Engineer: A helical methionine, touched by several binder side chains, marks this site on a DRTGG domain-containing protein from Oscillospiraceae.

The target is: MKRGAFEMQIGEMAQTCGWKLLAGEKGTGNEVDGCYVGDLLSWVMARAQAGNVWLTVMGNVNAVAVATLTEVSAIVLTESAALDAEAAVKAEQQGIPVYTCAENTYETAVQVYEKLGQ

The starting nanobody is: EVQLVESGGGLVQPGGSLRLSCAASGFTVGYQVESWVRQAPGKGLEWIGRIADEGIIYYNPSLKSLVTISRDNSKNTLYLQMNSLRAEDTATYYCAKWVLEGDGSPHGTVTVYWGQGTTVTVSS

Backbone model:
């Protein structure tokens, strides 16, 4: 997939959307390629694609493990869902950014869609 | 206990093909995704692709034209077919099995098992 010479990084998207970073700062340069929405780990494990922004309410170590497997660009915890302390440690170790936002998952997906634009 | 053993590595000439195998043994309960990953000398890990229990396969887009993942359930073996090999494909190739205990459950646990790796050298 080609989006031109300048691909959006997850840190840029998060700043524009007002998402707060909870963990995984060293991964904020990850490029974004699409979005995956889901709260069922088995479906995410099978179907999320590398570069997706993963929107979920699951802030546990298993979500971080699945993010590692699928190589998503970041986890965004919608509706202010919490990130477990153990999950935060794992996300930092793996370089997986985890953000939180207050918007619901649909509203957040719209933000991502609009930022990927065009 | 789950054990994964890769095999099929070795020396191959540029332009050649090679099929790697990953034989799994042991018992697990849960939803599974198997993956291939490689590490070139002095480089980090690079994912190649994954295959889920129901047969859904995703490939690294940069490698998609070079590789095919398949699985033989009767032998509990995962395969990686590689074609048109180049020197840059020289690496240690690993398989991994990701097991979600409690399929889709927020109370479940994801565990990863790794093989020991098999080395592929592409050289004239």
């Amino acid at each position: 997939m080609k989006r031109g010479a300048f691909e959006m990084q997850i840190g840029e998207m998060a700043q524009t959307c007002g998402w707060k970073l909870l963990a995984g700062e060293k991964g904020t340069g990850n490029e974004v390629d699409g979005c995956y929405v889901g709260d069922l780990l088995s479906w995410v494990m099978a179907r999320a694609q590398a570069g997706n922004v993963w929107l979920t309410v699951m802030g546990n170590v298993n979500a971080v493990a699945v993010a590692t497997l699928t190589e998503v660009s970041a986890i965004v915890l919608t509706e202010s869902a919490a990130l477990d302390a153990e999950a935060a440690v794992k996300a930092e170790q793996q370089g997986i950014p985890v953000y939180t936002c207050a918007e619901n998952t649909y509203e957040t997906a719209v933000q991502v869609y609009e930022k990927l634009g065009q | 206990e789950v054990q994964l053993v890769e095999s099929g590595g070795g020396l191959v000439q540029p332009g050649g093909s090679l099929r790697l195998s990953c034989a799994a043994s042991g018992f697990t309960v849960g939803y599974q995704v198997e993956s291939w990953v490689r590490q070139a000398p002095g480089k980090g890990l690079e994912w190649i692709g994954r295959i889920a229990d129901e047969g859904i396969i995703y490939y690294n887009p940069s490698l998609k034209s070079l590789v095919t993942i398949s699985r033989d359930n009767s032998k509990n073996t995962l395969y990686l077919q590689m074609n048109s090999l180049r020197a840059e494909d020289t690496a240690t190739y690993y398989c991994a099995k990701w097991v979600l205990e409690g399929d889709g459950s927020p109370h479940g646990t994801v565990t990863v098992y790794w093989g020991q790796g098999t080395t592929v050298t592409v050289s004239s």

Analyst: Every structure and binding effect here is inferred by computation, not observed. Numbering runs sequentially along each chain, with no antibody scheme.

Engineer: What does the binder mutation E34M do? E34, in CDR1, has no consistent contact with the target.

Analyst: Predicted affinity decreases sharply, and no reliable binding pose emerges. The contacts don't explain why.

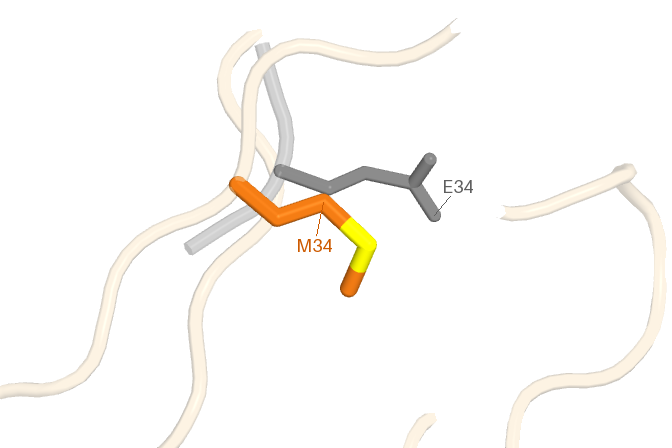
E34M is shown with the old side chain gray and the new orange; target residues, blue in other close-ups, are too distant to appear. These views use one predicted model apiece and draw its polar contacts as dashes; the text goes by what most predictions agree on, which may be fewer bonds.

Engineer: And V33W? V33 rests against the target's M45 and L69.

Analyst: The modelled interface deteriorates badly, leaving the binder's placement uncertain. Tryptophan is probably too large for the space between these helical residues.

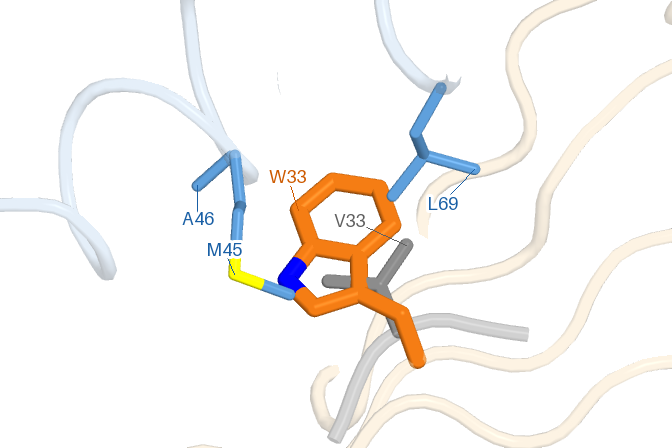
V33W is shown with target M45, A46 and L69.

Engineer: In CDR3, V110 touches target N62 and A65, and its backbone hydrogen-bonds to N62. How does V110Y fare?

Analyst: It is predicted to bind far worse. Y110 keeps only A65, and the binder's W98 loses target T68, suggesting that the ring crowds this patch.

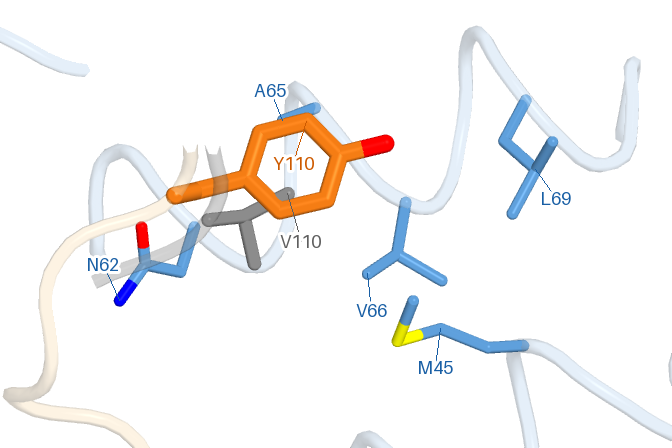
V110Y appears beside target N62, A65 and L69.

Engineer: What about Y31A, where the CDR1 tyrosine lies against target S42 and M45?

Analyst: Predicted affinity decreases. Alanine still touches S42 but misses M45, so the ring likely supplies useful hydrophobic packing.

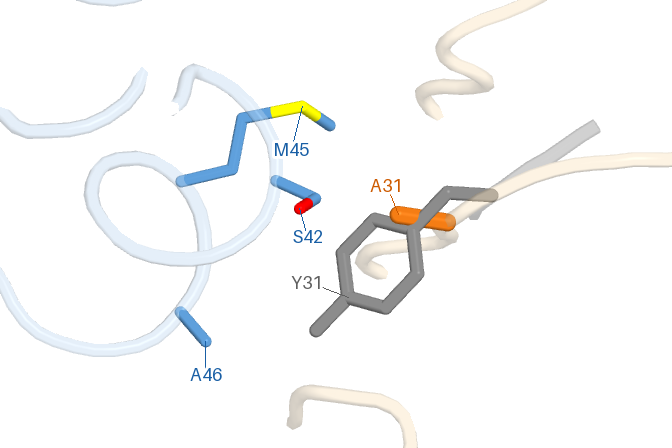
Y31A is drawn with target S42, M45 and A46.

Engineer: R50, in CDR2, hydrogen-bonds to the target backbone at M45, A46 and A48 and contacts L69 and T70. What happens with R50L?

Analyst: The modelled interface deteriorates severely, with no dependable pose. Leucine's side chain cannot donate hydrogen bonds, which the carbonyls at this helix end probably need.

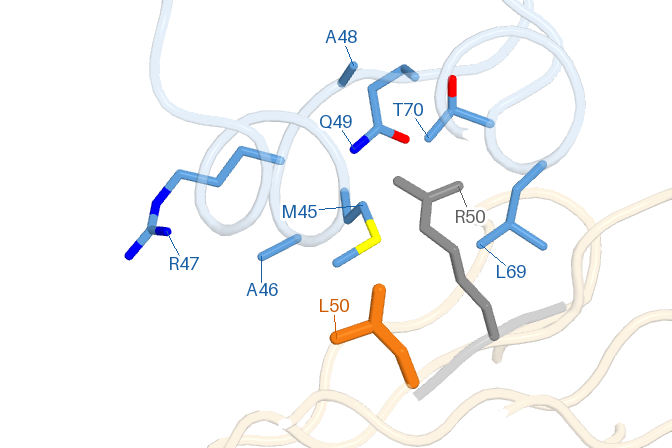
R50L appears with target M45, A46, A48 and L69.

Engineer: And L100Q? This CDR3 leucine nestles against target L41, S42 and M45.

Analyst: That variant is predicted to bind much worse and has no clear placement. A polar amide presumably suits this largely greasy patch poorly.

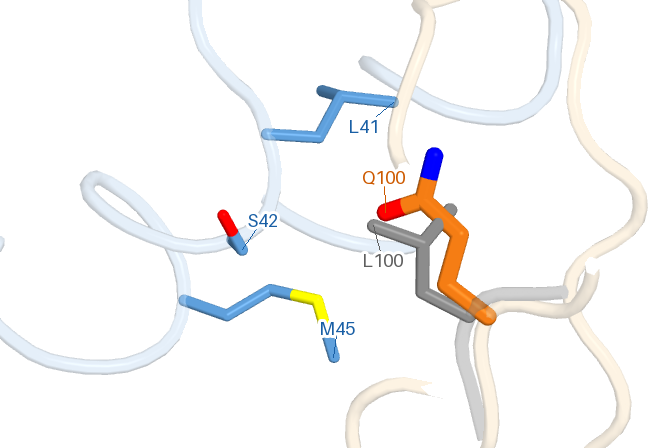
L100Q is overlaid on the earlier pose beside target L41, S42 and M45.

Engineer: How about R50Y, replacing the arginine that bonds to the target backbone?

Analyst: Predicted affinity decreases steeply, and the pose is uncertain. One hydroxyl probably cannot replace arginine's spread of donors.

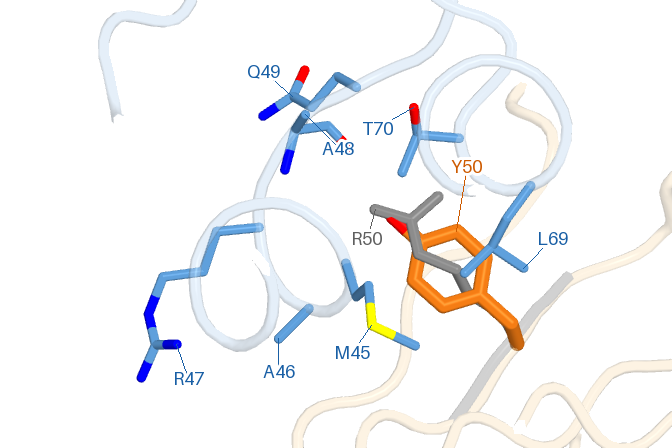
R50Y is overlaid on the earlier pose near target M45, A46 and A48.

Engineer: What of E54R with G104D? The binder's E54 forms a salt bridge with target R47, while G104 only grazes target L40, L41 and S42.

Analyst: Predicted affinity is about unchanged, so the start remains the best design so far. The salt bridge disappears, while D104 contacts L40 and hydrogen-bonds to S42 and the backbone of L41 and S42. The binder's S105 also bonds to the target backbone at D39 and L41. Gains and losses may cancel, but neither mutation is assessed alone.

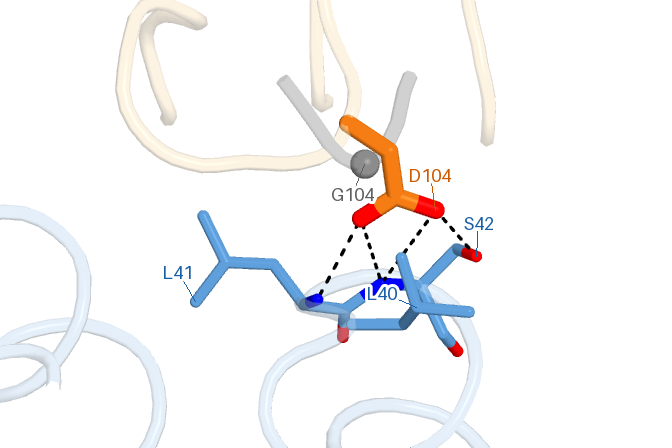
G104D is shown with target L40, L41 and S42.

Engineer: And V110I, at the valine beside target N62 and A65?

Analyst: It is predicted to bind about as well and is not kept. Isoleucine touches both residues without the backbone hydrogen bond, which suggests that tyrosine's problem here is more its bulk than the loss of that bond.

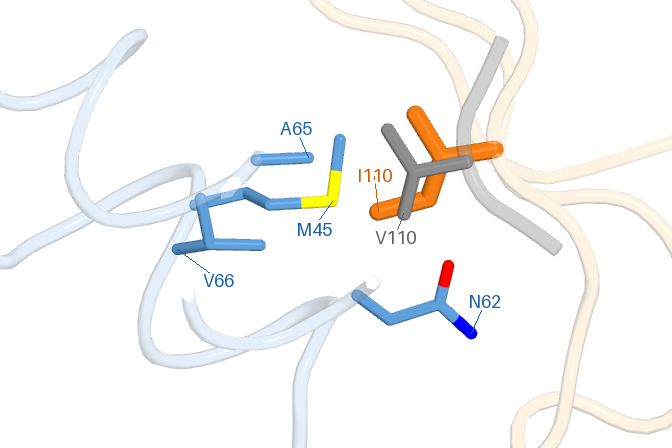
V110I is drawn with target N62, A65 and V66.

Engineer: D103, in CDR3, hydrogen-bonds to target S42. What does D103E do?

Analyst: The modelled interface improves, making this the best design so far. E103 still bonds to S42, adds bonds to the backbone of L41 and S42, and lies against L40 and S42. The extra methylene probably brings the carboxylate to the helix's start, where exposed amides welcome negative charge.

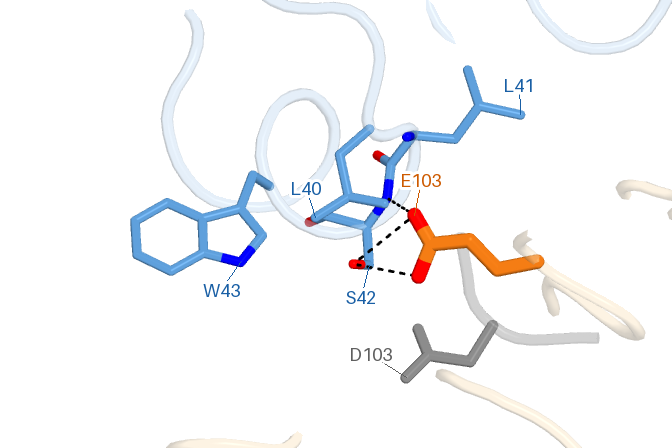
D103E appears with target L40, L41, S42 and W43.

Engineer: With E103 in place, what about P106Y? This CDR3 proline makes no lasting target contact.

Analyst: Predicted affinity decreases. Y106 reaches target M58, but E103 loses a hydrogen bond to target S42. Replacing the rigid proline may shift the loop, costing more than the new contact returns.

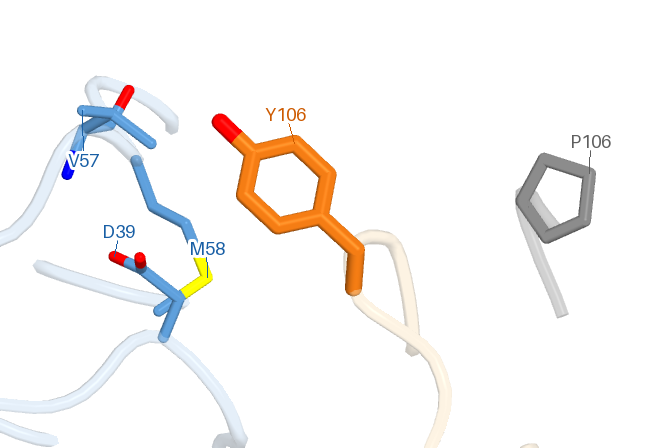
P106Y is shown near target D39, V57 and M58, with the old binder overlaid on the new pose.

Engineer: And G108E? The glycine's backbone hydrogen-bonds to target N62.

Analyst: This variant is predicted to bind better, and the mutation carries forward. E108 keeps that bond and adds contact with target L41. The gain plausibly comes from packing that glycine cannot offer.

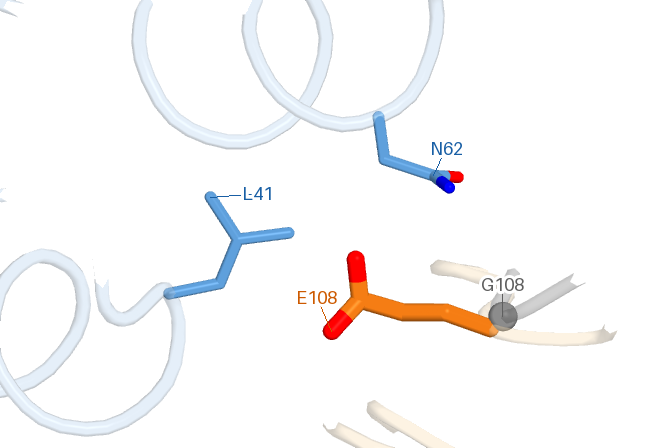
G108E is drawn with target L41 and N62.

Engineer: How does L100R fare, at the leucine against target L41, S42 and M45?

Analyst: The modelled interface deteriorates greatly, and no convincing pose remains. As with glutamine, a polar group seems ill-suited to this hydrophobic spot.

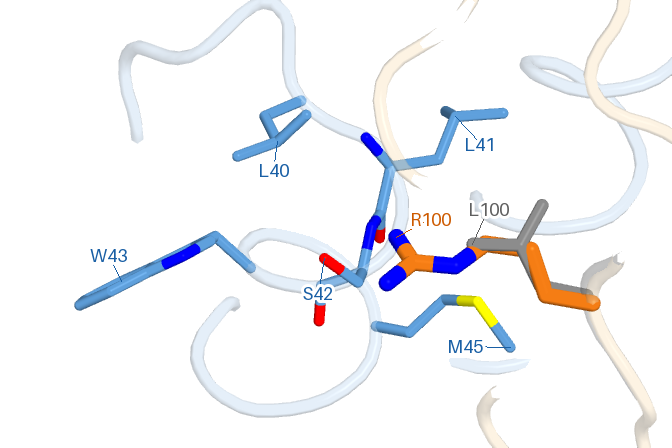
L100R is overlaid on the earlier pose near target L41, S42 and M45.

Engineer: What about R50I with V110Y? R50 now bonds to the target backbone at M45 and A48, and V110 still meets target N62 and A65.

Analyst: Predicted affinity decreases sharply, with no settled pose. Lost hydrogen bonds and crowding may both contribute, though V110Y is already damaging alone.

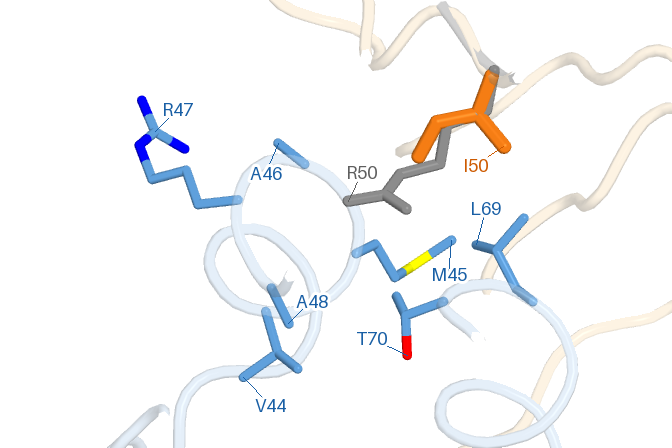
R50I is overlaid on the earlier pose beside target M45, A48 and L69.

Engineer: And Y58K with W98Y? Y58, in CDR2, touches target A46, R47 and Q49, while W98, in CDR3, covers target A65, T68 and L69.

Analyst: Predicted affinity increases, and both join the best design so far. K58 keeps only R47, and Y98 keeps A65 and L69. These reduced contacts don't explain the gain, and neither mutation can be credited separately.

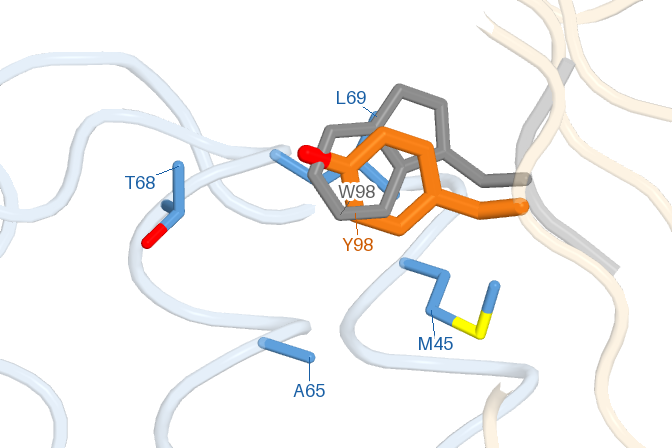
W98Y appears with target A65, T68 and L69.

Engineer: What happens with Y31N and R50W? Y31 lies on target S42 and M45, and R50 bonds to the target backbone.

Analyst: The pair is predicted to bind far worse, and the binder cannot be placed reliably. It probably sacrifices both the ring's packing and arginine's bonds, in unknown shares.

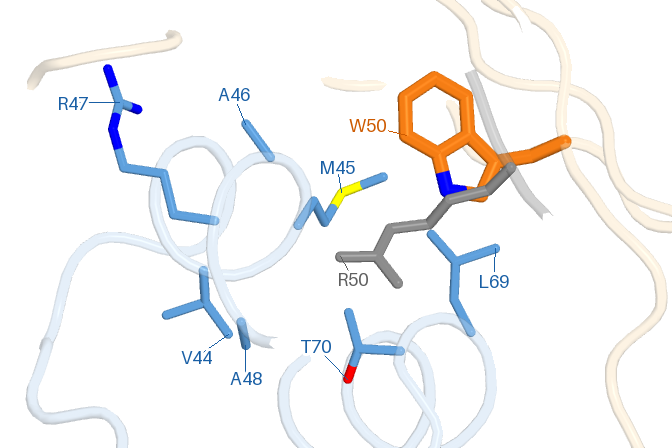
R50W is shown with target M45, A48, L69 and T70.

Engineer: And R50W with V110T, changing that arginine and the valine on target N62 and A65?

Analyst: The modelled interface deteriorates markedly. W50 only skims target M45, L69 and T70. The binder's T110 and E108 add hydrogen bonds to N62, and K58 adds one to the target's A48 backbone, but T110, I56 and E108 lose target A65, A46 and L41, respectively. The new bonds apparently cannot offset the lost arginine and packing.

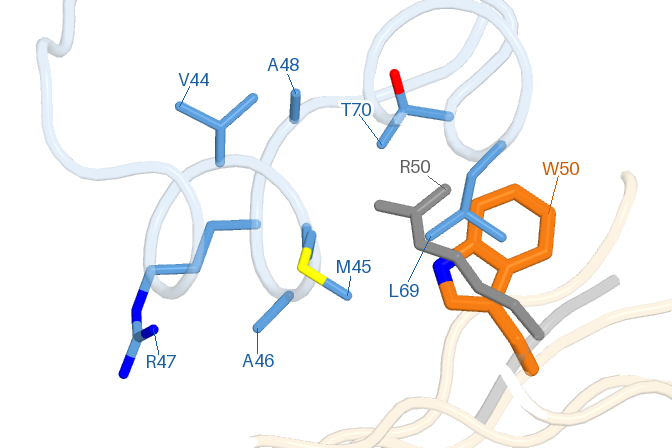
R50W is drawn beside target M45, A46, L69 and T70.

Engineer: What about R50Y with E103G? Both original residues bond to the target backbone, R50 at M45 and A48, and E103 at L41 and S42.

Analyst: Predicted affinity decreases greatly, and no trustworthy pose emerges. The variant likely releases both ends of that helix, although R50Y alone already causes a large decrease.

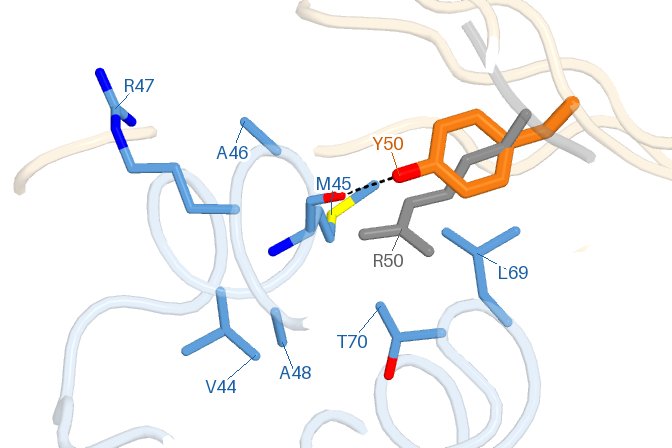
R50Y appears with target M45, A48, L69 and T70.

Engineer: Which design is best overall?

Analyst: The one carrying Y58K, W98Y, D103E and G108E. It is predicted to bind far better than the start, with a confidently modelled interface.

Its sequence is: EVQLVESGGGLVQPGGSLRLSCAASGFTVGYQVESWVRQAPGKGLEWIGRIADEGIIKYNPSLKSLVTISRDNSKNTLYLQMNSLRAEDTATYYCAKYVLEGEGSPHETVTVYWGQGTTVTVSS

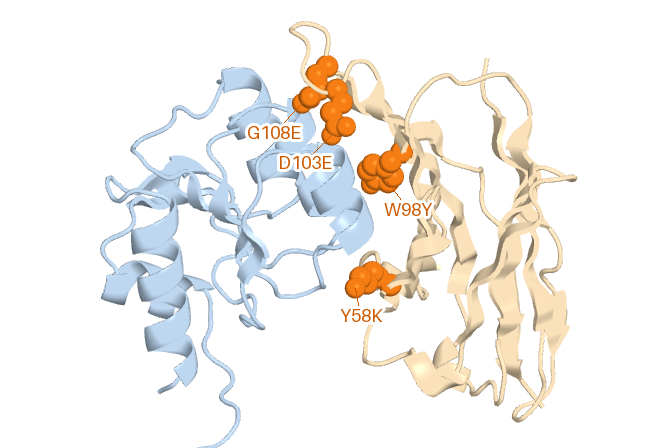
The whole final complex shows the target in pale blue and the binder in pale orange, with side chains that differ from the start as orange spheres.

Engineer: So what does this target want from a binder?

Analyst: The predictions favor holding both ends of the target's M45 helix through its backbone, with arginine at binder position 50 and glutamate at 103. Between them, the binder's Y31, V33 and L100 supply an aromatic ring and compact hydrophobic groups around M45. On the neighbouring helix, they favor valine or isoleucine at binder position 110, and glutamate at 108 linking target N62 and L41. The binder's K58 and Y98 are supported only as a pair.

They disfavor replacing the binder's R50, putting large aromatics at 33 or 110, putting polar side chains at 100, and trimming Y31 to alanine. E34M and P106Y also lower predicted affinity, so a position without regular target contact is not necessarily free to change.